Replacements in a nanobody against a Sulfitobacter Hpt domain

The target is an Hpt domain-containing protein from an unclassified Sulfitobacter.

Target sequence: MIDWEQISVLKEAVGPSAFEEIIVVFFLEVEEAKSKLRDSRATKTIRDTLHFVKGSALSLGFIEFSEHCLRAEKELALGESMQPVIEDLFTIYEKSKLQFLTSCGSKSRAIAQTAPKFHHS

Starting nanobody, numbered sequentially along the chain: QVQLVETGGGLVQAGGSLRLSCAASGSTVIFDNMGWFRQAPGKEREFVATITRYGGRAYYADSVKGRFTISRDNGKNMVYLQMHSLKPEDTAIYYCAAGDYNGYIFYGEAEYWGQGTQVTVSS

Co-folded model of the target and the binder:
């Protein structure tokens, strides 16, 4: 499901403020990926998108979601119909996000509200 | 094979600036993740900053946020760390790190490491 030990280690390693930013950006990146997966018919775009979210999810301890991204990559390579695979993937993501938000609690309203925008240079 | 080489370390007064560079040689592959770690005497190696290939998103440890900027040049296979407002507690050996893993290199799980460059900030 979610690797809570990995999340705790991450928070300690980067600090609480950076941890909140990383999680918010991850959720934004997955929402962008969902749009690409719904809209694209190009196999390369679908594959690159799945690969990207798989790595990001794994890095943050979203291990079930990452495993489903890997399965979706494999099914794409086999030429399977992607709509049911992608819909299943989105269901797993939403469950994982809810589990994270519920278990981390509402300690940070910024994460729960998905309001903060990061500025990078 | 693949070598990471840091440059730009040195001695600087508190409040000063330095720019670290890291060149990846021996590979034409653009790494998914590059970053900087540091190790002060008697301390564990700690995360400083990481930058992804996709979108160039950067993340910083709270201890350096607002003072340090990571950037990369994929065409030259380079990563940089611009450091401003340096403090004596920034004194450490700075290591460049890179990996072919997707995601971020927060945990020191990078596949490739440089030999490090010394940064010394005097009071």
């Amino acid at each position: 499901m979610i690797d809570w030990e990995q999340i705790s280690v991450l928070k300690e390693a980067v600090g609480p403020s950076a941890f909140e930013e990383i999680i918010v950006v991850f959720f934004l990146e997955v929402e962008e990926a969902k749009s690409k997966l719904r809209d694209s018919r190009a196999t390369k775009t679908i594959r690159d998108t799945l690969h990207f979210v798989k790595g990001s999810a794994l890095s943050l301890g979203f291990i079930e979601f990452s495993e489903h991204c890997l399965r979706a990559e494999k099914e794409l390579a086999l030429g399977e119909s992607m709509q049911p695979v992608i819909e299943d993937l989105f269901t797993i993501y939403e469950k994982s996000k809810l589990q994270f938000l519920t278990s981390c609690g509402s300690k940070s309203r910024a994460i729960a509200q998905t309001a903060p925008k990061f500025h990078h240079s | 094979q693949v070598q990471l080489v840091e440059t730009g370390g040195g001695l600087v007064q508190a409040g000063g600036s330095l720019r670290l560079s890291c060149a990846a040689s021996g590979s034409t592959v653009i790494f998914d993740n590059m970053g900087w770690f540091r190790q002060a005497p008697g301390k564990e190696r700690e995360f400083v900053a990481t930058i992804t290939r996709y979108g160039g998103r950067a993340y910083y440890a709270d201890s350096v946020k607002g003072r340090f900027t990571i950037s990369r040049d994929n065409g030259k296979n380079m990563v940089y760390l611009q450091m401003h407002s340096l403090k004596p507690e920034d004194t450490a050996i700075y290591y460049c790190a890179a990996g072919d893993y997707n995601g971020y290199i927060f945990y020191g799980e990078a596949e490739y490491w440089g030999q490090g460059t010394q940064v010394t900030v005097s009071s």

Every structure and binding change here is a computer prediction, and none has been measured.

Variant 1. We begin with Arg57Phe, in the nanobody's CDR2, which is predicted to weaken binding. Arg57 lies against the target's Val25 and Glu29 and forms a salt bridge with that glutamate. Phenylalanine could cover a valine but has no charge to offer, a likely reason for the loss. The variant cannot be placed reliably on the target.

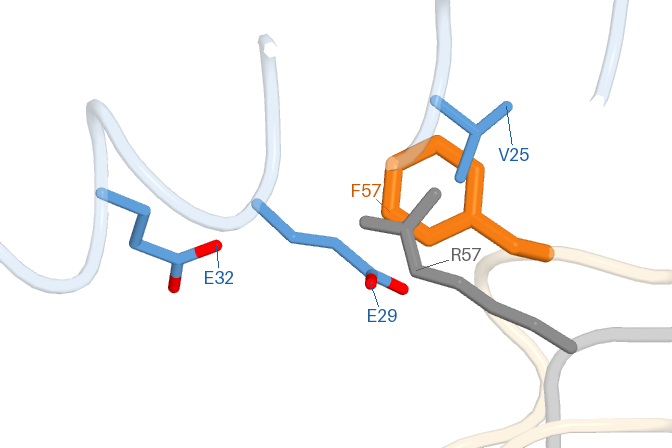
Arg57Phe near the target's Val25, Glu29 and Glu32, with the old side chain gray, the new one orange and target residues blue. Here and below, any dashes link polar atoms that lie close in one sampled model; the text counts only contacts that most of the models share.

Variant 2. Phe106Met, in CDR3, scores below the starting design. Phe106 rests on a hydrophobic patch formed by the target's Leu10, Val14 and Ile22. Methionine is also nonpolar, but a flexible chain may cover that patch less well than a flat ring. Its position is too uncertain for us to check.

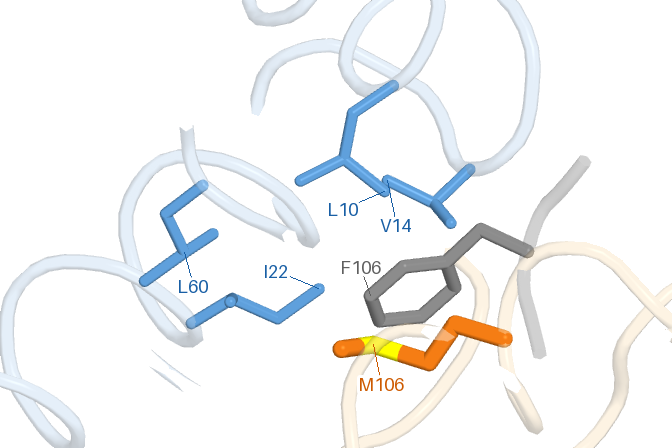
Phe106Met beside the target's Leu10, Val14, Ile22 and Leu60.

Variant 3. Arg57Ala is expected to reduce affinity. Alanine has neither the length to lie along the target's Val25 nor the charge to pair with Glu29. No dependable complex emerges, but with both a large and a small neutral residue faring worse, we can suspect that the charge matters.

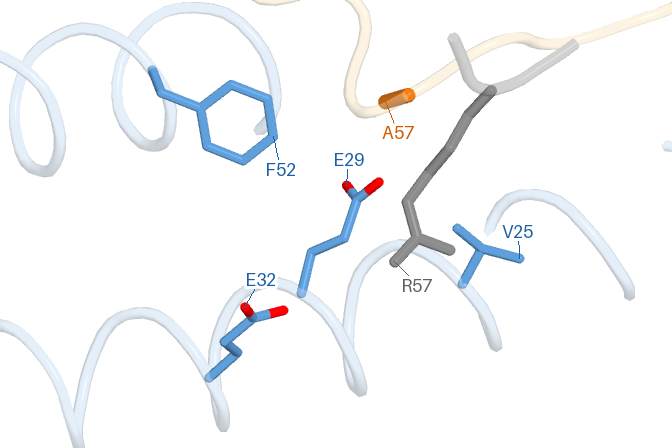
Arg57Ala with the target's Val25, Glu29, Glu32 and Phe52.

Variant 4. With Gly103Ser, in CDR3, the nanobody is predicted to bind more weakly. Gly103 only grazes the target's Gly55, Ser56 and Ser59, and the serine variant has no well-defined binding mode. Perhaps there is no room for a side chain, or the loop needs a backbone bend that glycine makes easily.

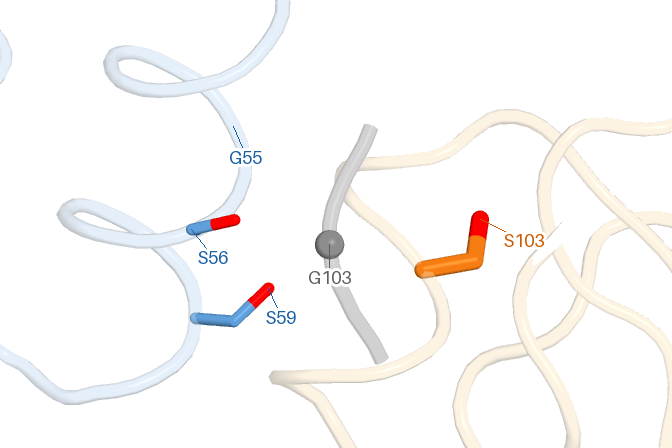
Gly103Ser, with the variant laid onto the earlier design's pose, near the target's Gly55, Ser56 and Ser59.

Variant 5. Phe106Leu is predicted to weaken binding, so we stay with the starting design. Leucine is hydrophobic, but it is shorter than phenylalanine and may not span the target's Leu10, Val14 and Ile22. Again, the predicted complex is too doubtful to give us new contacts.

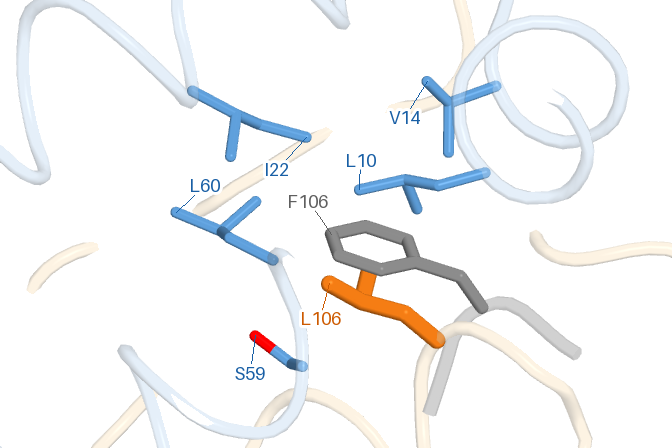
Phe106Leu among the target's Leu10, Val14, Ile22, Ser59 and Leu60.

Variant 6. Asn102Gly, in CDR3, is expected to enhance affinity and becomes the best design so far. Asn102 hydrogen-bonds to the side chain and backbone of the target's His51 and presses against His51 and Gly55, whereas glycine only brushes them. Elsewhere, though, the nanobody's Tyr54 now meets the target's His51, and Phe106 reaches the target's Ser59. Removing the side chain may let the loops settle better, which would outweigh the lost hydrogen bonds.

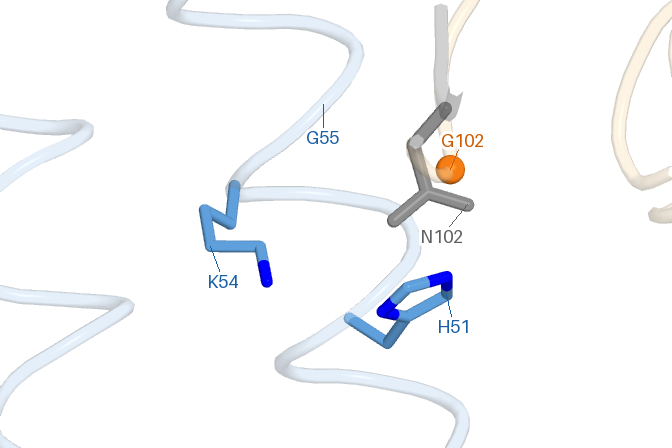
Asn102Gly next to the target's His51, Lys54 and Gly55.

Variant 7. Building on Gly102, we come to Gly99Arg in CDR3, which scores below the best design so far. Gly99 has no stable contact with the target, and arginine merely skims the target's Ser59. The nanobody's Asp62 gains packing on the target's Val14 but loses its packing and hydrogen bond at Ser17, while Tyr54 leaves the target's His51. The long side chain seems to shift the binder without finding a partner of its own.

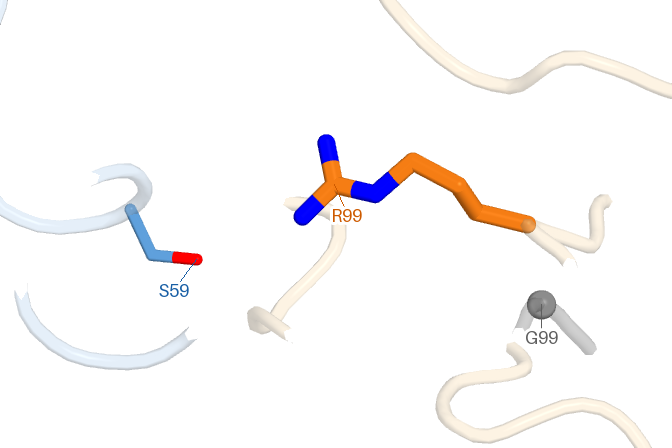
Gly99Arg near the target's Ser59.

Variant 8. Phe106Ile is expected to reduce affinity sharply. In the best design so far, the ring sits against the target's Leu10, Ile22, Ser59 and Leu60. Isoleucine branches close to the backbone and probably cannot reach across this surface, although the variant has no trustworthy placement to show it.

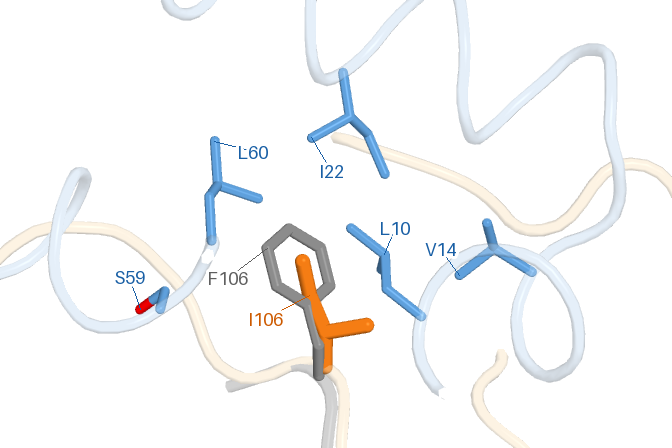
Phe106Ile with the target's Leu10, Val14, Ile22, Ser59 and Leu60.

Variant 9. Tyr101Ser, in CDR3, is predicted to strengthen binding, and we carry it forward with Gly102. Tyrosine and serine alike make only glancing contact with the target's His51, Lys54 and Gly55. The visible gain is in CDR2, where the nanobody's Tyr59 now lies against the target's Glu21. Shedding an idle ring may ease the fit, but the local contacts do not explain the result.

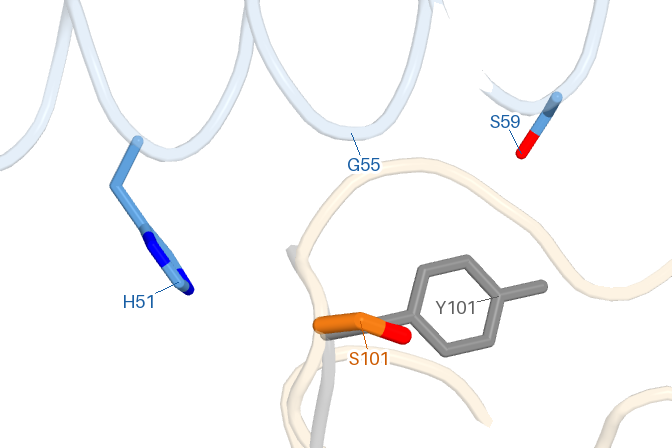
Tyr101Ser near the target's His51, Gly55 and Ser59.

Variant 10. Glu109Phe, in CDR3, scores far below the best design so far. Glu109 makes no lasting target contact, while the new ring lands on the target's Leu58 and Ser59. The nanobody's Tyr104 moves off the target's Phe52 and onto Ser56 and Leu60. The nanobody's Thr52 also leaves that phenylalanine, and Tyr59 loses the target's Glu21. The added packing appears to come at the expense of a better arrangement.

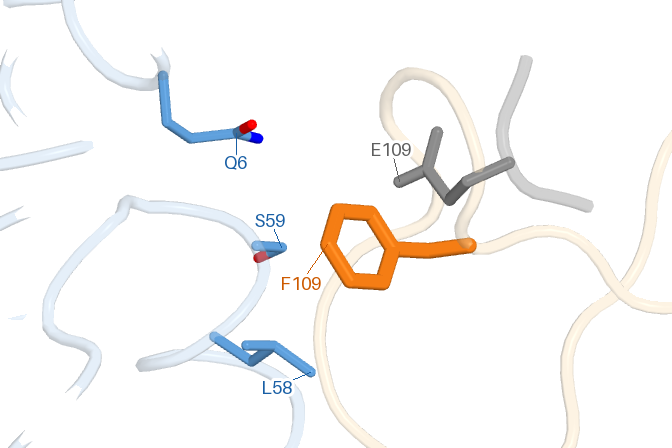
Glu109Phe beside the target's Gln6, Leu58 and Ser59.

Variant 11. With Tyr104Phe, in CDR3, predicted binding is much weaker. Tyr104 hydrogen-bonds to the target's Glu29, rests on its Phe52 and makes a backbone hydrogen bond to its Ser59. Phenylalanine keeps only the backbone bond, and the nanobody's Thr52 also loses touch with the target's Phe52. All we have removed is a hydroxyl, which suggests that its bond to the glutamate is an anchor.

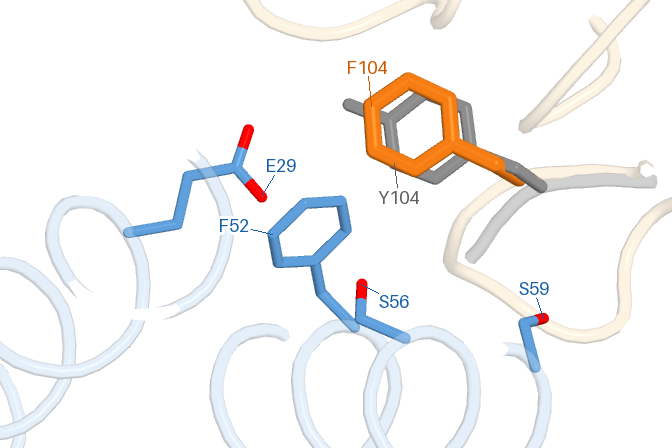
Tyr104Phe with the target's Glu29, Phe52, Ser56 and Ser59.

Variant 12. Arg57Trp is predicted to weaken binding greatly. Tryptophan preserves the contact with the target's Val25, and it packs against and hydrogen-bonds to Glu29. The nanobody's Tyr59 also bonds to that glutamate, while leaving the target's Glu21. What has gone is the salt bridge, and neutral hydrogen bonds apparently cannot make up for it. That fits the phenylalanine and alanine results too.

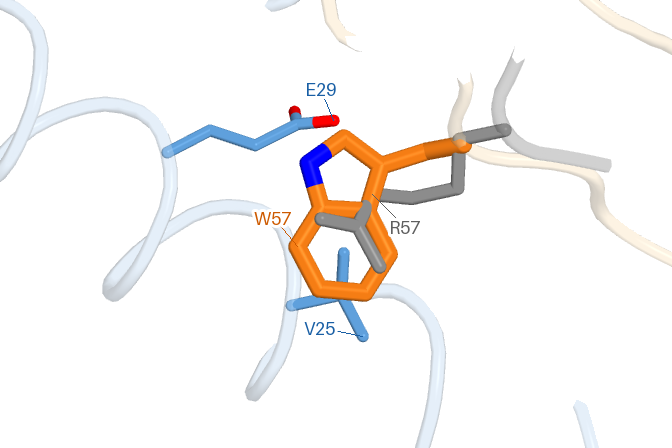
Arg57Trp against the target's Val25 and Glu29.

Variant 13. Tyr59Phe, in CDR2, is predicted to bind more tightly and joins Ser101 and Gly102 in the best design so far. Both rings lie on the target's Glu21, Ile22 and Val25, so the contacts alone do not account for the gain. Unlike that of Tyr104, this hydroxyl has no hydrogen bond to the target in the preceding design. A plain ring may simply suit the largely nonpolar surface better.

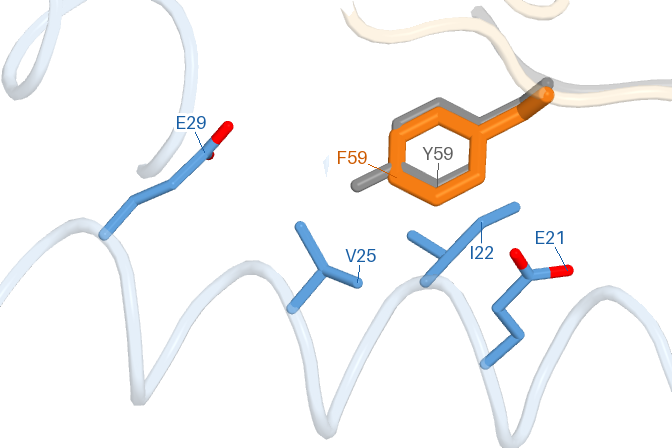
Tyr59Phe with the target's Glu21, Ile22, Val25 and Glu29.

Variant 14. Glu109Phe, now made alongside Phe59, is expected to reduce affinity substantially. The glutamate hardly touches the target's Ser59, and phenylalanine settles against the target's Gln6 and Ser59. No contacts are lost elsewhere this time, so the rearrangement in variant 10 cannot be the whole explanation. The glutamate may help through its charge or by supporting the loop, but the contacts leave this open.

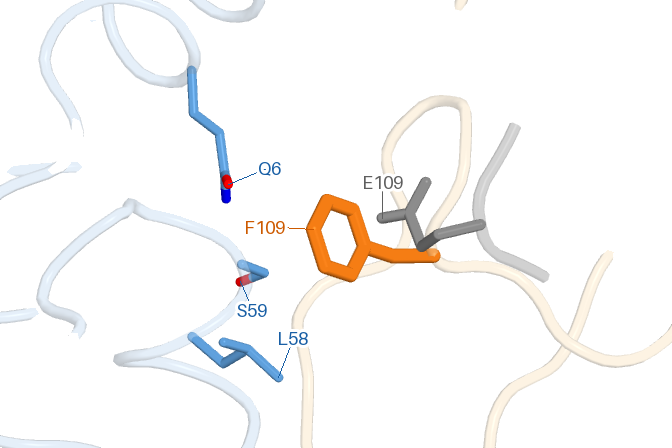
Glu109Phe near the target's Gln6, Leu58 and Ser59.

Variant 15. Phe106Ile, on this newer background, scores far below the best design so far. Phenylalanine covers the target's Leu10, Ile22 and Ser59, and isoleucine holds on to Leu10 alone. The nanobody's Tyr104 picks up the target's Ser56, Ser59 and Leu60, while Phe59 loses the target's Glu21. This supports the idea that the ring's reach is what methionine, leucine and isoleucine fail to reproduce.

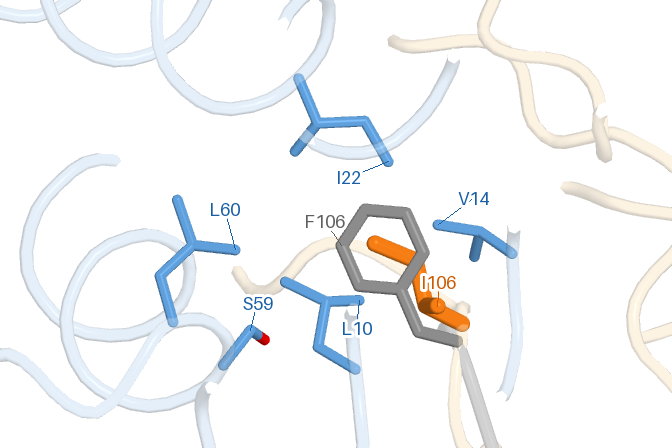
Phe106Ile among the target's Leu10, Val14, Ile22, Ser59 and Leu60.

Variant 16. Tyr104Phe, in the design carrying Phe59, is predicted to bind far more weakly. Here the ring stays on the target's Phe52, and the backbone bond to the target's Ser59 survives. Only the hydrogen bond to the target's Glu29 disappears. That loss is common to both tests of this replacement, making it the likeliest cause.

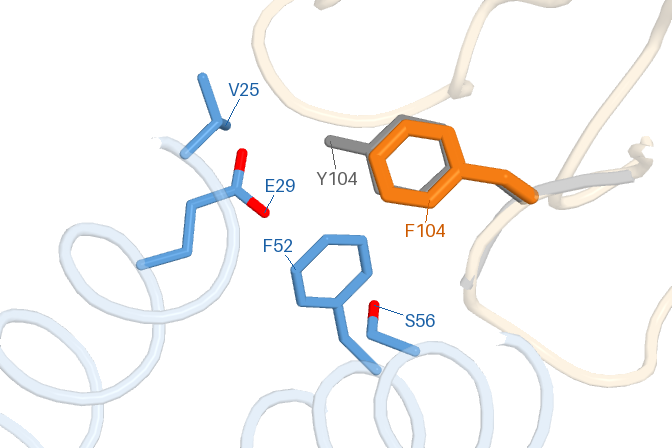
Tyr104Phe beside the target's Val25, Glu29, Phe52 and Ser56.

Variant 17. Gly103Ser, now following Ser101 and Gly102, brings a large drop in predicted affinity. Glycine lightly touches the target's Phe52, Gly55 and Ser56, while serine just brushes its Ser59. Both neighbors suffer: Gly102 loses a backbone hydrogen bond to the target's His51, and Tyr104 loses its packing on the target's Phe52 and its backbone bond to Ser59. Glycine here seems to let the surrounding loop sit against the target.

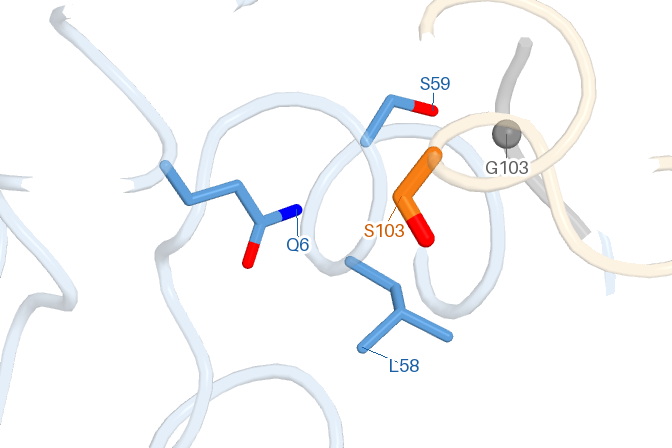
Gly103Ser, with the old binder laid onto the new pose, near the target's Gln6, Leu58 and Ser59.

Variant 18. Phe106Glu is expected to reduce affinity severely. It puts a negative charge where the ring meets the target's Leu10, Ile22 and Ser59. The complex cannot be modelled with confidence, but giving up the ring and bringing a carboxylate onto a hydrophobic patch are both plausible costs.

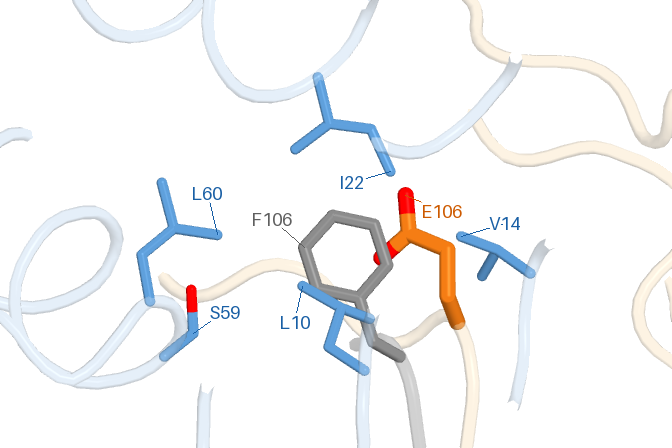
Phe106Glu with the target's Leu10, Val14, Ile22, Ser59 and Leu60.

The best design overall is variant 13, which carries Tyr59Phe+Tyr101Ser+Asn102Gly. It is predicted to bind far more tightly than the starting nanobody, and its interface is modelled with confidence.

Final sequence: QVQLVETGGGLVQAGGSLRLSCAASGSTVIFDNMGWFRQAPGKEREFVATITRYGGRAFYADSVKGRFTISRDNGKNMVYLQMHSLKPEDTAIYYCAAGDSGGYIFYGEAEYWGQGTQVTVSS

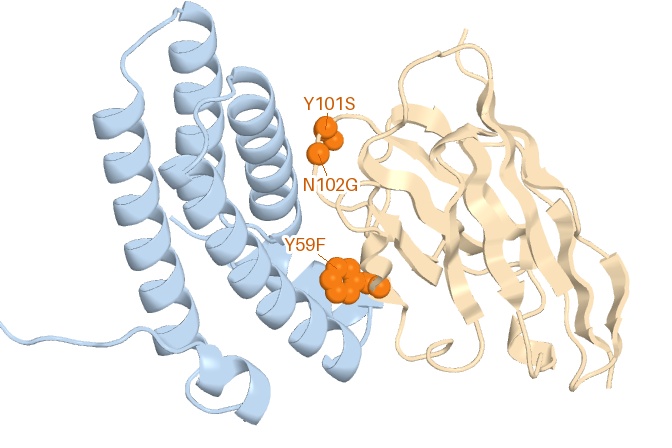
The whole final complex, with the target pale blue, the binder pale orange and the side chains that differ from the start as orange spheres.

So what does this target want? The predictions favor a binder that meets the target's Glu29 with both the positive charge of Arg57 and the hydroxyl of Tyr104. They favor phenylalanine at binder position 106, over the target's Leu10 and Ile22, and at position 59, over its Glu21, Ile22 and Val25. Near the target's His51 and Gly55 they favor small residues, Ser101, Gly102 and Gly103, with the backbones of the nanobody's Asp100 and Gly102 bonding to His51.

Other modelled contacts complete the interface, though no replacement tests them. In the framework, Phe47 rests on the target's Val14, Asp62 bonds to the target's backbone at Val14, Ser17 and Ala18, and Lys65 pairs with its Glu21. In the loops, Asp32 bonds to the target's His51, Thr52 and Tyr54 lie on its Phe52, and Tyr107 covers its Gln6 and Leu10.

In the binder, the predictions argue against neutral residues at 57, aliphatic or acidic ones at 106, and removing the hydroxyl at 104. They also argue against serine at 103, arginine at 99 and phenylalanine at 109. Every favored replacement makes a side chain smaller, while the charge, hydroxyl and ring that appear to anchor the interface stay in place.